The surface that this binder covers runs across several helices and their connecting loops, and mixes charged, polar and hydrophobic side chains. It belongs to HdeA, an acid stress chaperone from Providencia, and the binder is a helical miniprotein of 68 residues.

Target sequence: MKKYFVIGAVITSLASMSAMAADKKDEAKPVAEWTCEEFLAIDDNFYPTAVGVGELLTKKDKVEDAVLDVDGIQTITPLVIDACKKDTKANFVEQVKKAKQ

Starting binder: MSRAEQIIEFFRNLEEEYKDENPGAAQLFKEAADKLAEIKAKSKDEEEFERKSRGGQRLKNIVIKALN

Predicted structure:
Amino acid sequence: MKKYFVIGAVITSLASMSAMAADKKDEAKPVAEWTCEEFLAIDDNFYPTAVGVGELLTKKDKVEDAVLDVDGIQTITPLVIDACKKDTKANFVEQVKKAKQ
Amino acid sequence: MSRAEQIIEFFRNLEEEYKDENPGAAQLFKEAADKLAEIKAKSKDEEEFERKSRGGQRLKNIVIKALN
């Protein structure tokens, strides 16, 4: 396991990248505006993190009640992933909201 | 440093670490830090902050698990 080698390998791969996707590699738009396609494009290690942020955003009418249910987030994460794969144009936060029903 | 500042700094550091390599993840960390800073600014004392910020503390734990 060579955690420090990963940085070097990534640099080599990225130096020759063509503009195949042209998806605005530096896009930093608010999570509330994400499509499912944009959600699925993040590193899969952060899918539960993204679902947690999405749950925060579904409670926008009670900002002071921003309480996340960790077990609930982990339970719905695979549901959100599956739903987003079926409709990549859907709004990500709406899919999180639906998965909680 | 207070616990509120420690948690906010945790997410700010992750935002900076990932902003070039994984902008989507960096945005998640930014929004978590911004939400916690908002809660801190609206809280009268640390007890109110801790009560209202449990979601951000739990999000930190989820992130730690994802990084391990």

All structures and binding changes here are computed by a model, and none is measured. Each step makes replacements in the binder and is compared with the parent, the best design so far. The first parent is the starting binder, which the model cannot place on the target with confidence.

What happens with tyrosine in place of both Leu28 and Glu38, in the binder's second helix?

Prediction: The variant is a poorer predicted binder. Neither it nor the parent has a reliable placement, so no contact can explain the difference. Both replacements are dropped.

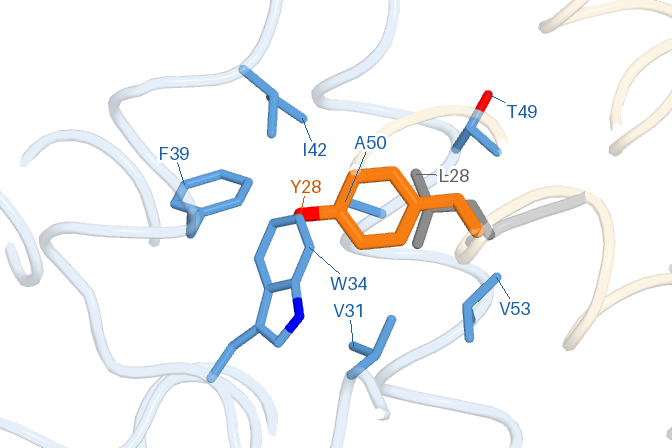
Tyrosine in place of binder Leu28, with target Val31, Trp34, Ala50 and Val53; in the close-ups the old side chain is gray, the new one orange and the target's residues blue. Here and below, any dashes link polar atoms that lie close in one sampled model; the description keeps to bonds found in a majority of the models.

What about phenylalanine in place of Asn22, in the loop between the first two helices?

Prediction: Expected binding is about the same. With a ring replacing the small amide, the binder's position remains uncertain, and the parent stays.

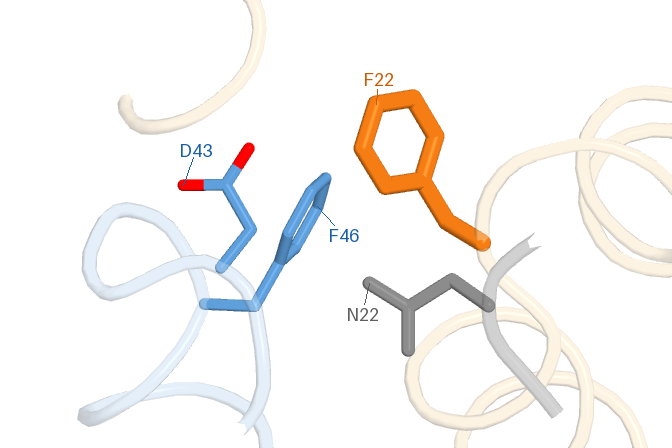
Phenylalanine in place of binder Asn22, with target Asp43 and Phe46.

How does leucine in place of Ala25, early in the second helix, compare?

Prediction: This is a far better predicted binder, and it becomes the parent. The model now settles on an arrangement, with Leu25 resting against the target's Phe46. Leucine reaches farther than alanine, and covering that aromatic ring plausibly gives the binder a hydrophobic anchor.

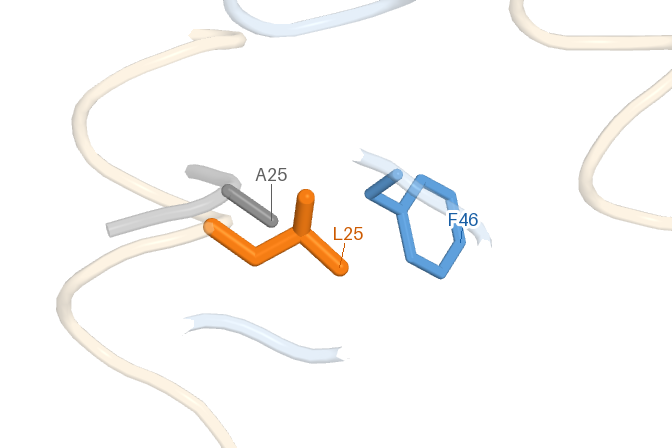
Leucine in place of binder Ala25, with target Phe46.

What follows from asparagine in place of Phe29, in the second helix, and glutamine in place of Lys65, in the third?

Prediction: The pair is expected to make a much weaker binder and is discarded. In the parent, Phe29 grazes the target's Phe46 and Thr49, while Lys65 brushes its Gln74. The variant has no dependable placement. Losing a hydrophobic ring near Phe46 may matter, but the two effects cannot be separated.

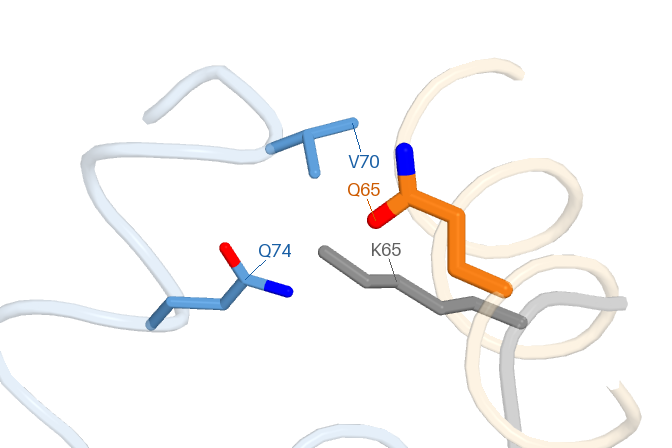
Glutamine in place of binder Lys65, laid onto the parent's pose, with target Val70 and Gln74.

Suppose we put glutamine in place of Glu31 and phenylalanine in place of Leu67, on those same helices?

Prediction: The result is a far poorer predicted binder, and the parent stands. Glu31 lies against the target's Pro30 and Val31, hydrogen bonding to the backbone of Val31, while Leu67 meets its Phe46. After the replacements, the model cannot dock the binder convincingly. A neutral amide may accept that bond less well, or the new ring may crowd Phe46.

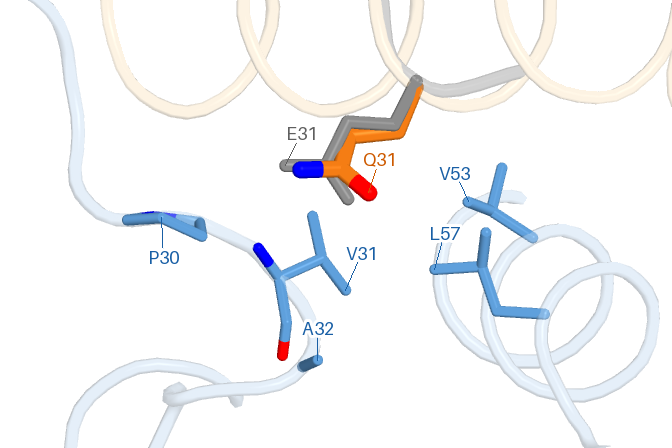
Glutamine in place of binder Glu31, laid onto the parent's pose, with target Pro30, Val31 and Val53.

What does tryptophan in place of Gln27, in the second helix, do?

Prediction: We expect a much weaker binder, so Gln27 stays. Glutamine sits against Ala28 and Lys29 in a target loop, whereas with tryptophan the whole placement becomes uncertain. This loop may suit a flexible polar side chain better than a large, rigid ring.

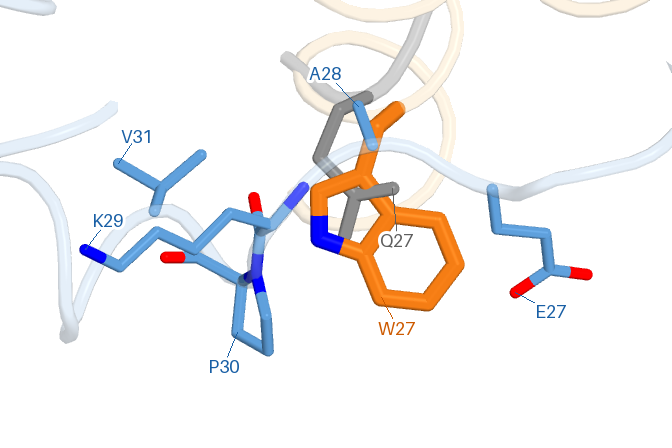
Tryptophan in place of binder Gln27, laid onto the parent's pose, with target Ala28, Lys29 and Pro30.

And arginine in place of Glu9, in the first helix, with tyrosine in place of Gly56, in the third?

Prediction: This variant is a better predicted binder, and both replacements carry forward. Position 9 has no lasting contact before or after. Gly56 has none either, but Tyr56 reaches the target's Leu56. The binder shifts: its Phe29 settles onto target Phe46 and its Leu59 onto target Leu56 and Leu68, while its Lys35 leaves Leu56. Added hydrophobic packing is a likely cause, though tyrosine is not tested alone.

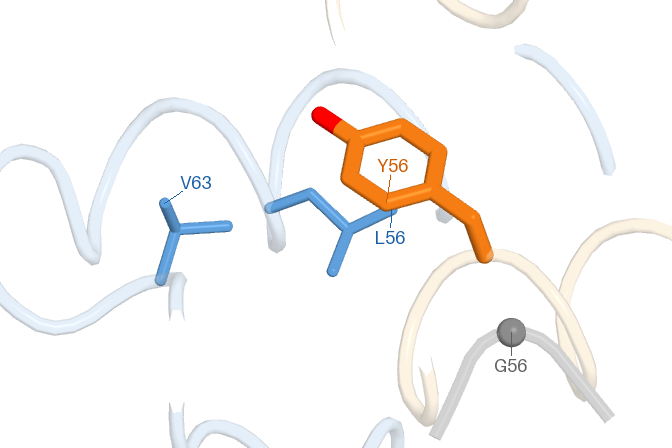
Tyrosine in place of binder Gly56, with target Leu56 and Val63.

Where do lysine in place of Gln27 and leucine in place of Lys52, in the third helix, lead?

Prediction: They give a poorer predicted binder and are set aside. Lys27 keeps the contact with the target's Lys29 but loses Ala28, bringing like charges together. Lys52 lies against the target's Glu64, whereas Leu52 only skims its Val63. Either change could make the charges less complementary.

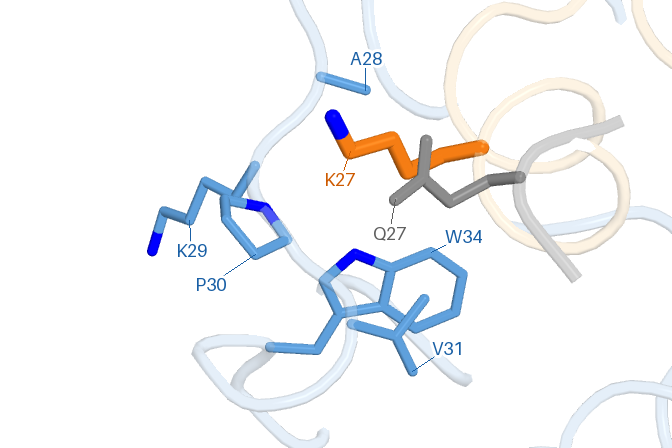
Lysine in place of binder Gln27, with target Ala28, Lys29 and Pro30.

What comes of aspartate in place of Glu21, ending the first helix, and leucine in place of Ala66, in the third?

Prediction: A much weaker binder is expected, and neither is kept. Position 21 loses only a glancing touch on the target's Tyr4. Leu66 meets target Phe46 as alanine does, but binder Leu59 parts from target Leu56, and binder Ile62 from target Pro48 and Thr49. The larger side chain may prop the third helix away, although aspartate could contribute.

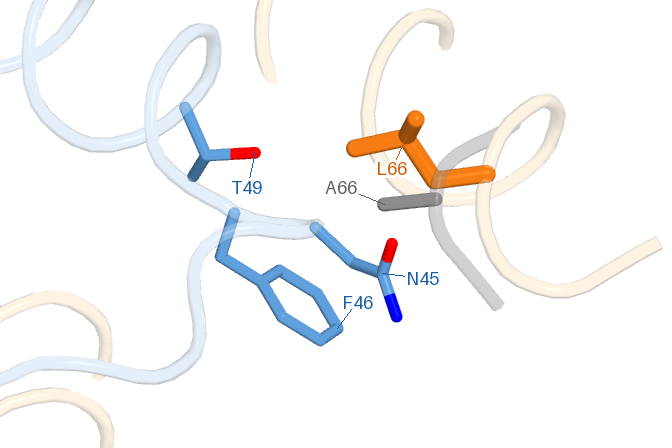
Leucine in place of binder Ala66, with target Asn45, Phe46 and Thr49.

How does the second helix take serine in place of Gly24 and glutamate in place of Gln27?

Prediction: Expected binding hardly moves, and the parent remains. Gly24 just brushes the target's Trp34 and Ile42, while Ser24 sits against Trp34. Glu27 keeps target Lys29 and exchanges Ala28 for Pro30. Meanwhile, binder Glu31 gives up its packing and hydrogen bond with target Val31 and meets Val53 and Leu57 instead. Gains and losses may cancel.

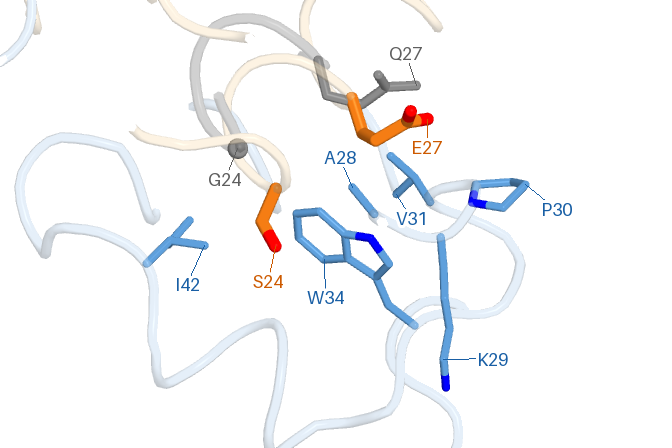
Serine in place of binder Gly24 and glutamate in place of Gln27, with target Lys29, Pro30 and Trp34.

What if two charges are reversed, with lysine in place of Glu15, in the first helix, and arginine in place of Glu31?

Prediction: This is a poorer predicted binder, so both glutamates stay. Position 15 holds no steady contact either way. Arg31 lies against the target's Val53 and Leu57, without glutamate's backbone bond to Val31. An arginine side chain cannot accept such a bond, but the previous step loses it at no net cost, so that explanation is tentative.

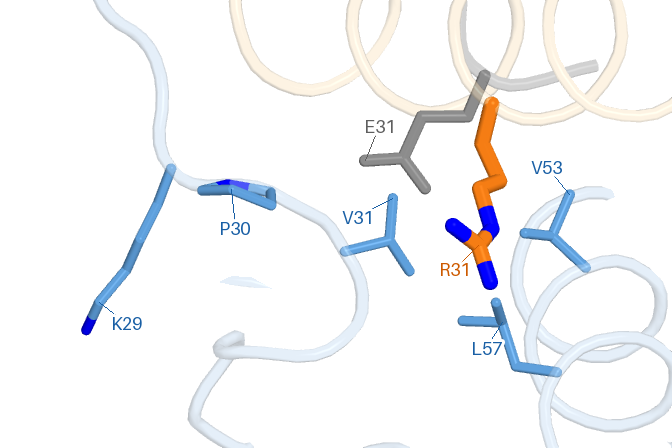
Arginine in place of binder Glu31, with target Val31, Val53 and Leu57.

What is the effect of asparagine in place of Phe29, now with arginine in place of Tyr56?

Prediction: The design is expected to be a far weaker binder and is dropped. Asn29 loses the packing on target Phe46. Arg56 still meets target Leu56, and binder Pro23 picks up target Glu27. Both variants with Asn29 fare badly, which suggests that the ring matters, though neither isolates it.

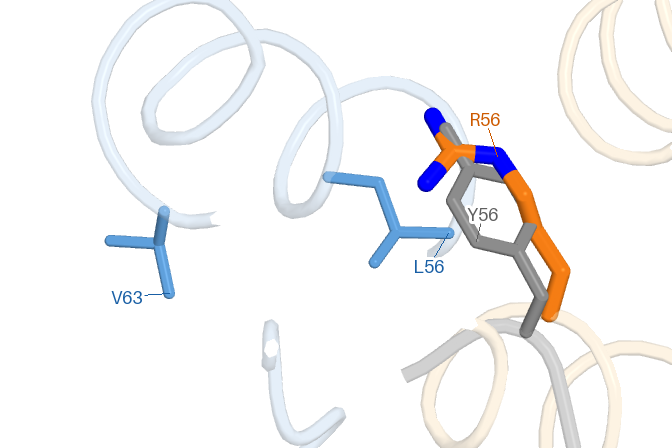
Arginine in place of binder Tyr56, with target Leu56 and Val63.

How does tryptophan in place of Gln27 fare in the present parent?

Prediction: It makes a far poorer predicted binder, and glutamine is retained. The ring adds the target's Pro30 to the contacts with Ala28 and Lys29, while binder Glu31 loses its backbone bond to target Val31. The extra bulk may disturb how the helix sits along this loop.

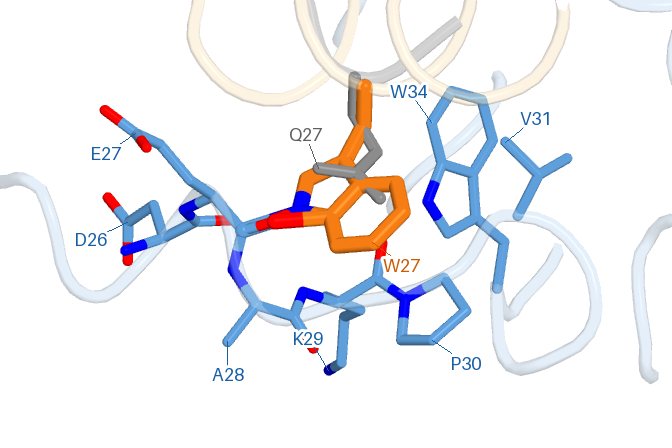
Tryptophan in place of binder Gln27, with target Ala28, Lys29, Pro30 and Val31.

What about leucine in place of Lys19, in the first helix, with lysine in place of Arg51, in the third?

Prediction: Expected binding is essentially unchanged, as is the parent. Position 19 has no persistent partner in either form. Lys51, like arginine, offers a positive charge and a light touch to the target's Glu64, so the interface sees little difference.

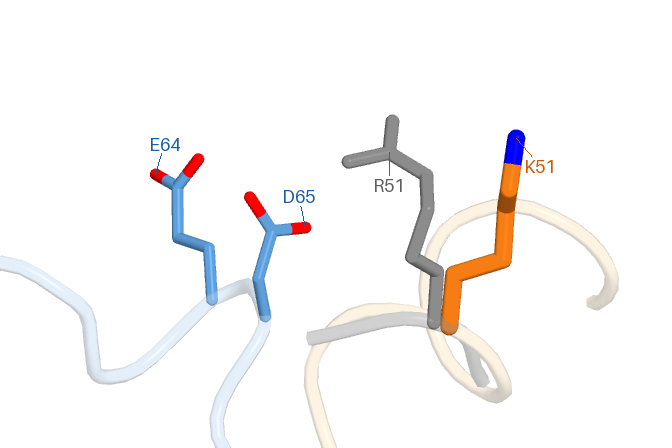
Lysine in place of binder Arg51, with target Glu64 and Asp65.

What happens in the third helix with lysine in place of Leu59?

Prediction: The variant is expected to be a much weaker binder, so leucine stays. Leu59 nestles among the target's Thr49, Gly52, Val53, Leu56 and Leu68. With lysine, the model finds no trustworthy placement. Burying a charge in this largely hydrophobic patch is probably too costly.

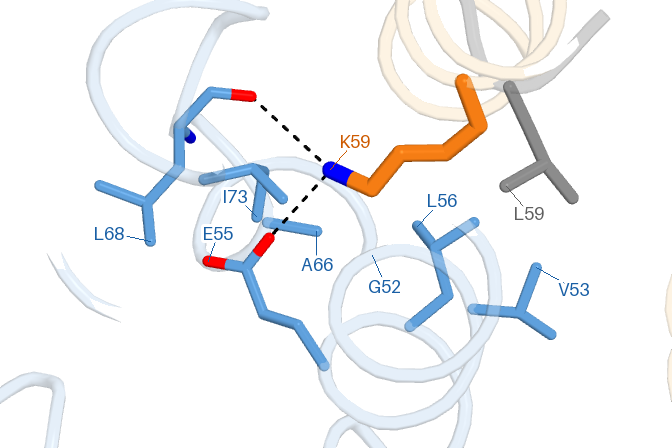
Lysine in place of binder Leu59, with target Gly52, Val53, Leu56 and Leu68.

Suppose we try arginine in place of Gly24 and glutamine in place of Asn68, at the binder's tip?

Prediction: This is a better predicted binder and becomes the parent. Where glycine only grazes the target's Trp34 and Ile42, Arg24 lies against both and reaches Glu38, while its backbone bonds to that of target Glu27. Binder Ala66 also gains a backbone hydrogen bond to target Asn45. Position 68 has no steady contact before or after, so arginine, with a long hydrocarbon stem and a charge suited to acidic neighbours, is the likelier contributor.

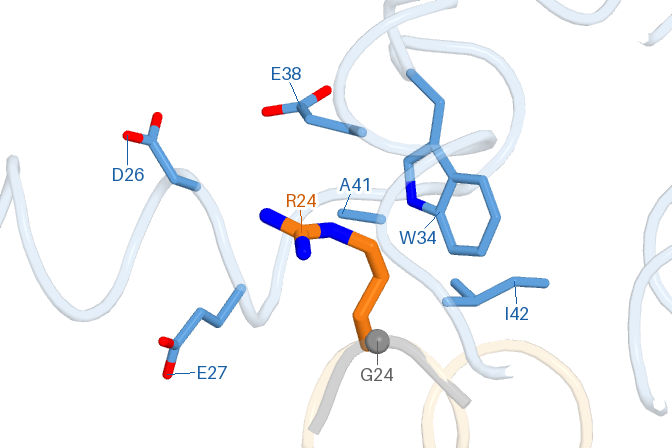
Arginine in place of binder Gly24, with target Glu27, Trp34, Glu38 and Ile42.

With Arg24 nearby, what does tryptophan in place of Gln27 do?

Prediction: It gives a poorer predicted binder and is not adopted. Tryptophan keeps the target's Ala28 and Lys29, adds Pro30 and hydrogen bonds to the backbone of Lys29. These added contacts do not explain the decline.

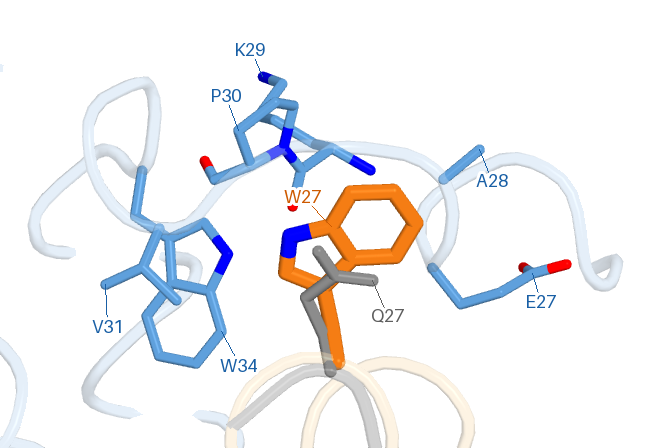
Tryptophan in place of binder Gln27, with target Ala28, Lys29 and Pro30.

How does the binder's loop respond to lysine in place of Asn22?

Prediction: We expect a stronger binder, and this becomes the parent. Asparagine hardly reaches the target's Asp43, whereas lysine lies against it and forms a salt bridge. Binder Pro23 gains target Asp26 and Ala28, and Arg24 bonds to the backbone of target Lys25, though binder Arg58 loses its backbone bond to target Leu68. Charge pairing is the probable benefit; phenylalanine, tried here in the starting binder, cannot offer it.

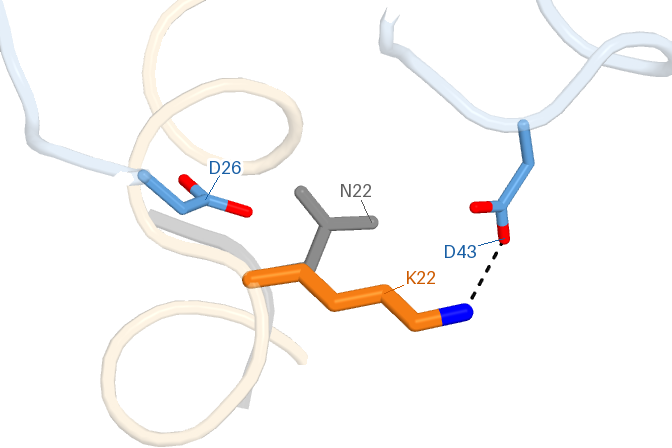
Lysine in place of binder Asn22, with target Asp26 and Asp43.

And tryptophan in place of Gln27, together with leucine in place of Glu38?

Prediction: The combination is a poorer predicted binder and is discarded. Gln27 now lies against the target's Lys29 and Pro30; tryptophan adds Ala28 and a bond to the Lys29 backbone, while binder Pro23 loses target Glu27. Binder position 38 has no stable contact either way. The earlier steps point to tryptophan, although leucine's share is unknown.

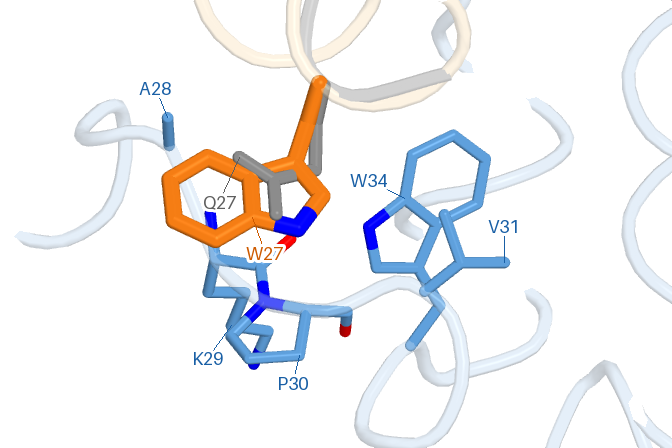
Tryptophan in place of binder Gln27, with target Ala28, Lys29 and Pro30.

The best design overall carries the replacements Arg9, Lys22, Arg24, Leu25, Tyr56 and Gln68. It is a far better predicted binder than the start, with a confidently modelled interface.

Final binder: MSRAEQIIRFFRNLEEEYKDEKPRLAQLFKEAADKLAEIKAKSKDEEEFERKSRGYQRLKNIVIKALQ

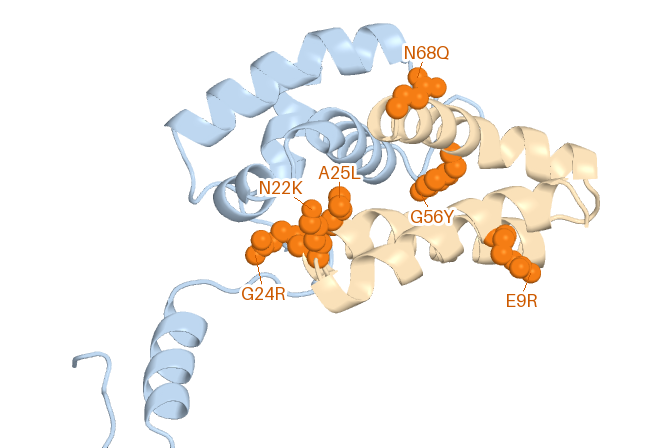
The whole final complex, with the target pale blue, the binder pale orange and the side chains that differ from the start as orange spheres.

What, then, does this target want? The predictions favor hydrophobic cover for its Phe46, supplied by binder Leu25 along with Tyr18, Phe29, Ala66 and Leu67. They also favor leucine at binder position 59, in the patch around target Val53, Leu56 and Leu68, with Tyr56 alongside. Binder Leu28 extends this packing to target Val31 and Trp34, and binder Ile62 to target Pro48, Thr49, Val70 and Ile73.

Around that core, the predictions favor long, positive side chains facing acidic residues: binder Lys22 at target Asp43, Arg24 near target Asp26 and Glu38, and Arg51 at target Glu64. Along the target's loop, they favor a slim polar residue at binder position 27 and, less certainly, glutamate at 31.

They argue most clearly against a charge at binder position 59 and tryptophan at 27, however many contacts that ring adds. From paired replacements alone, they also caution against a small polar residue at 29 and extra bulk at 66 or 67.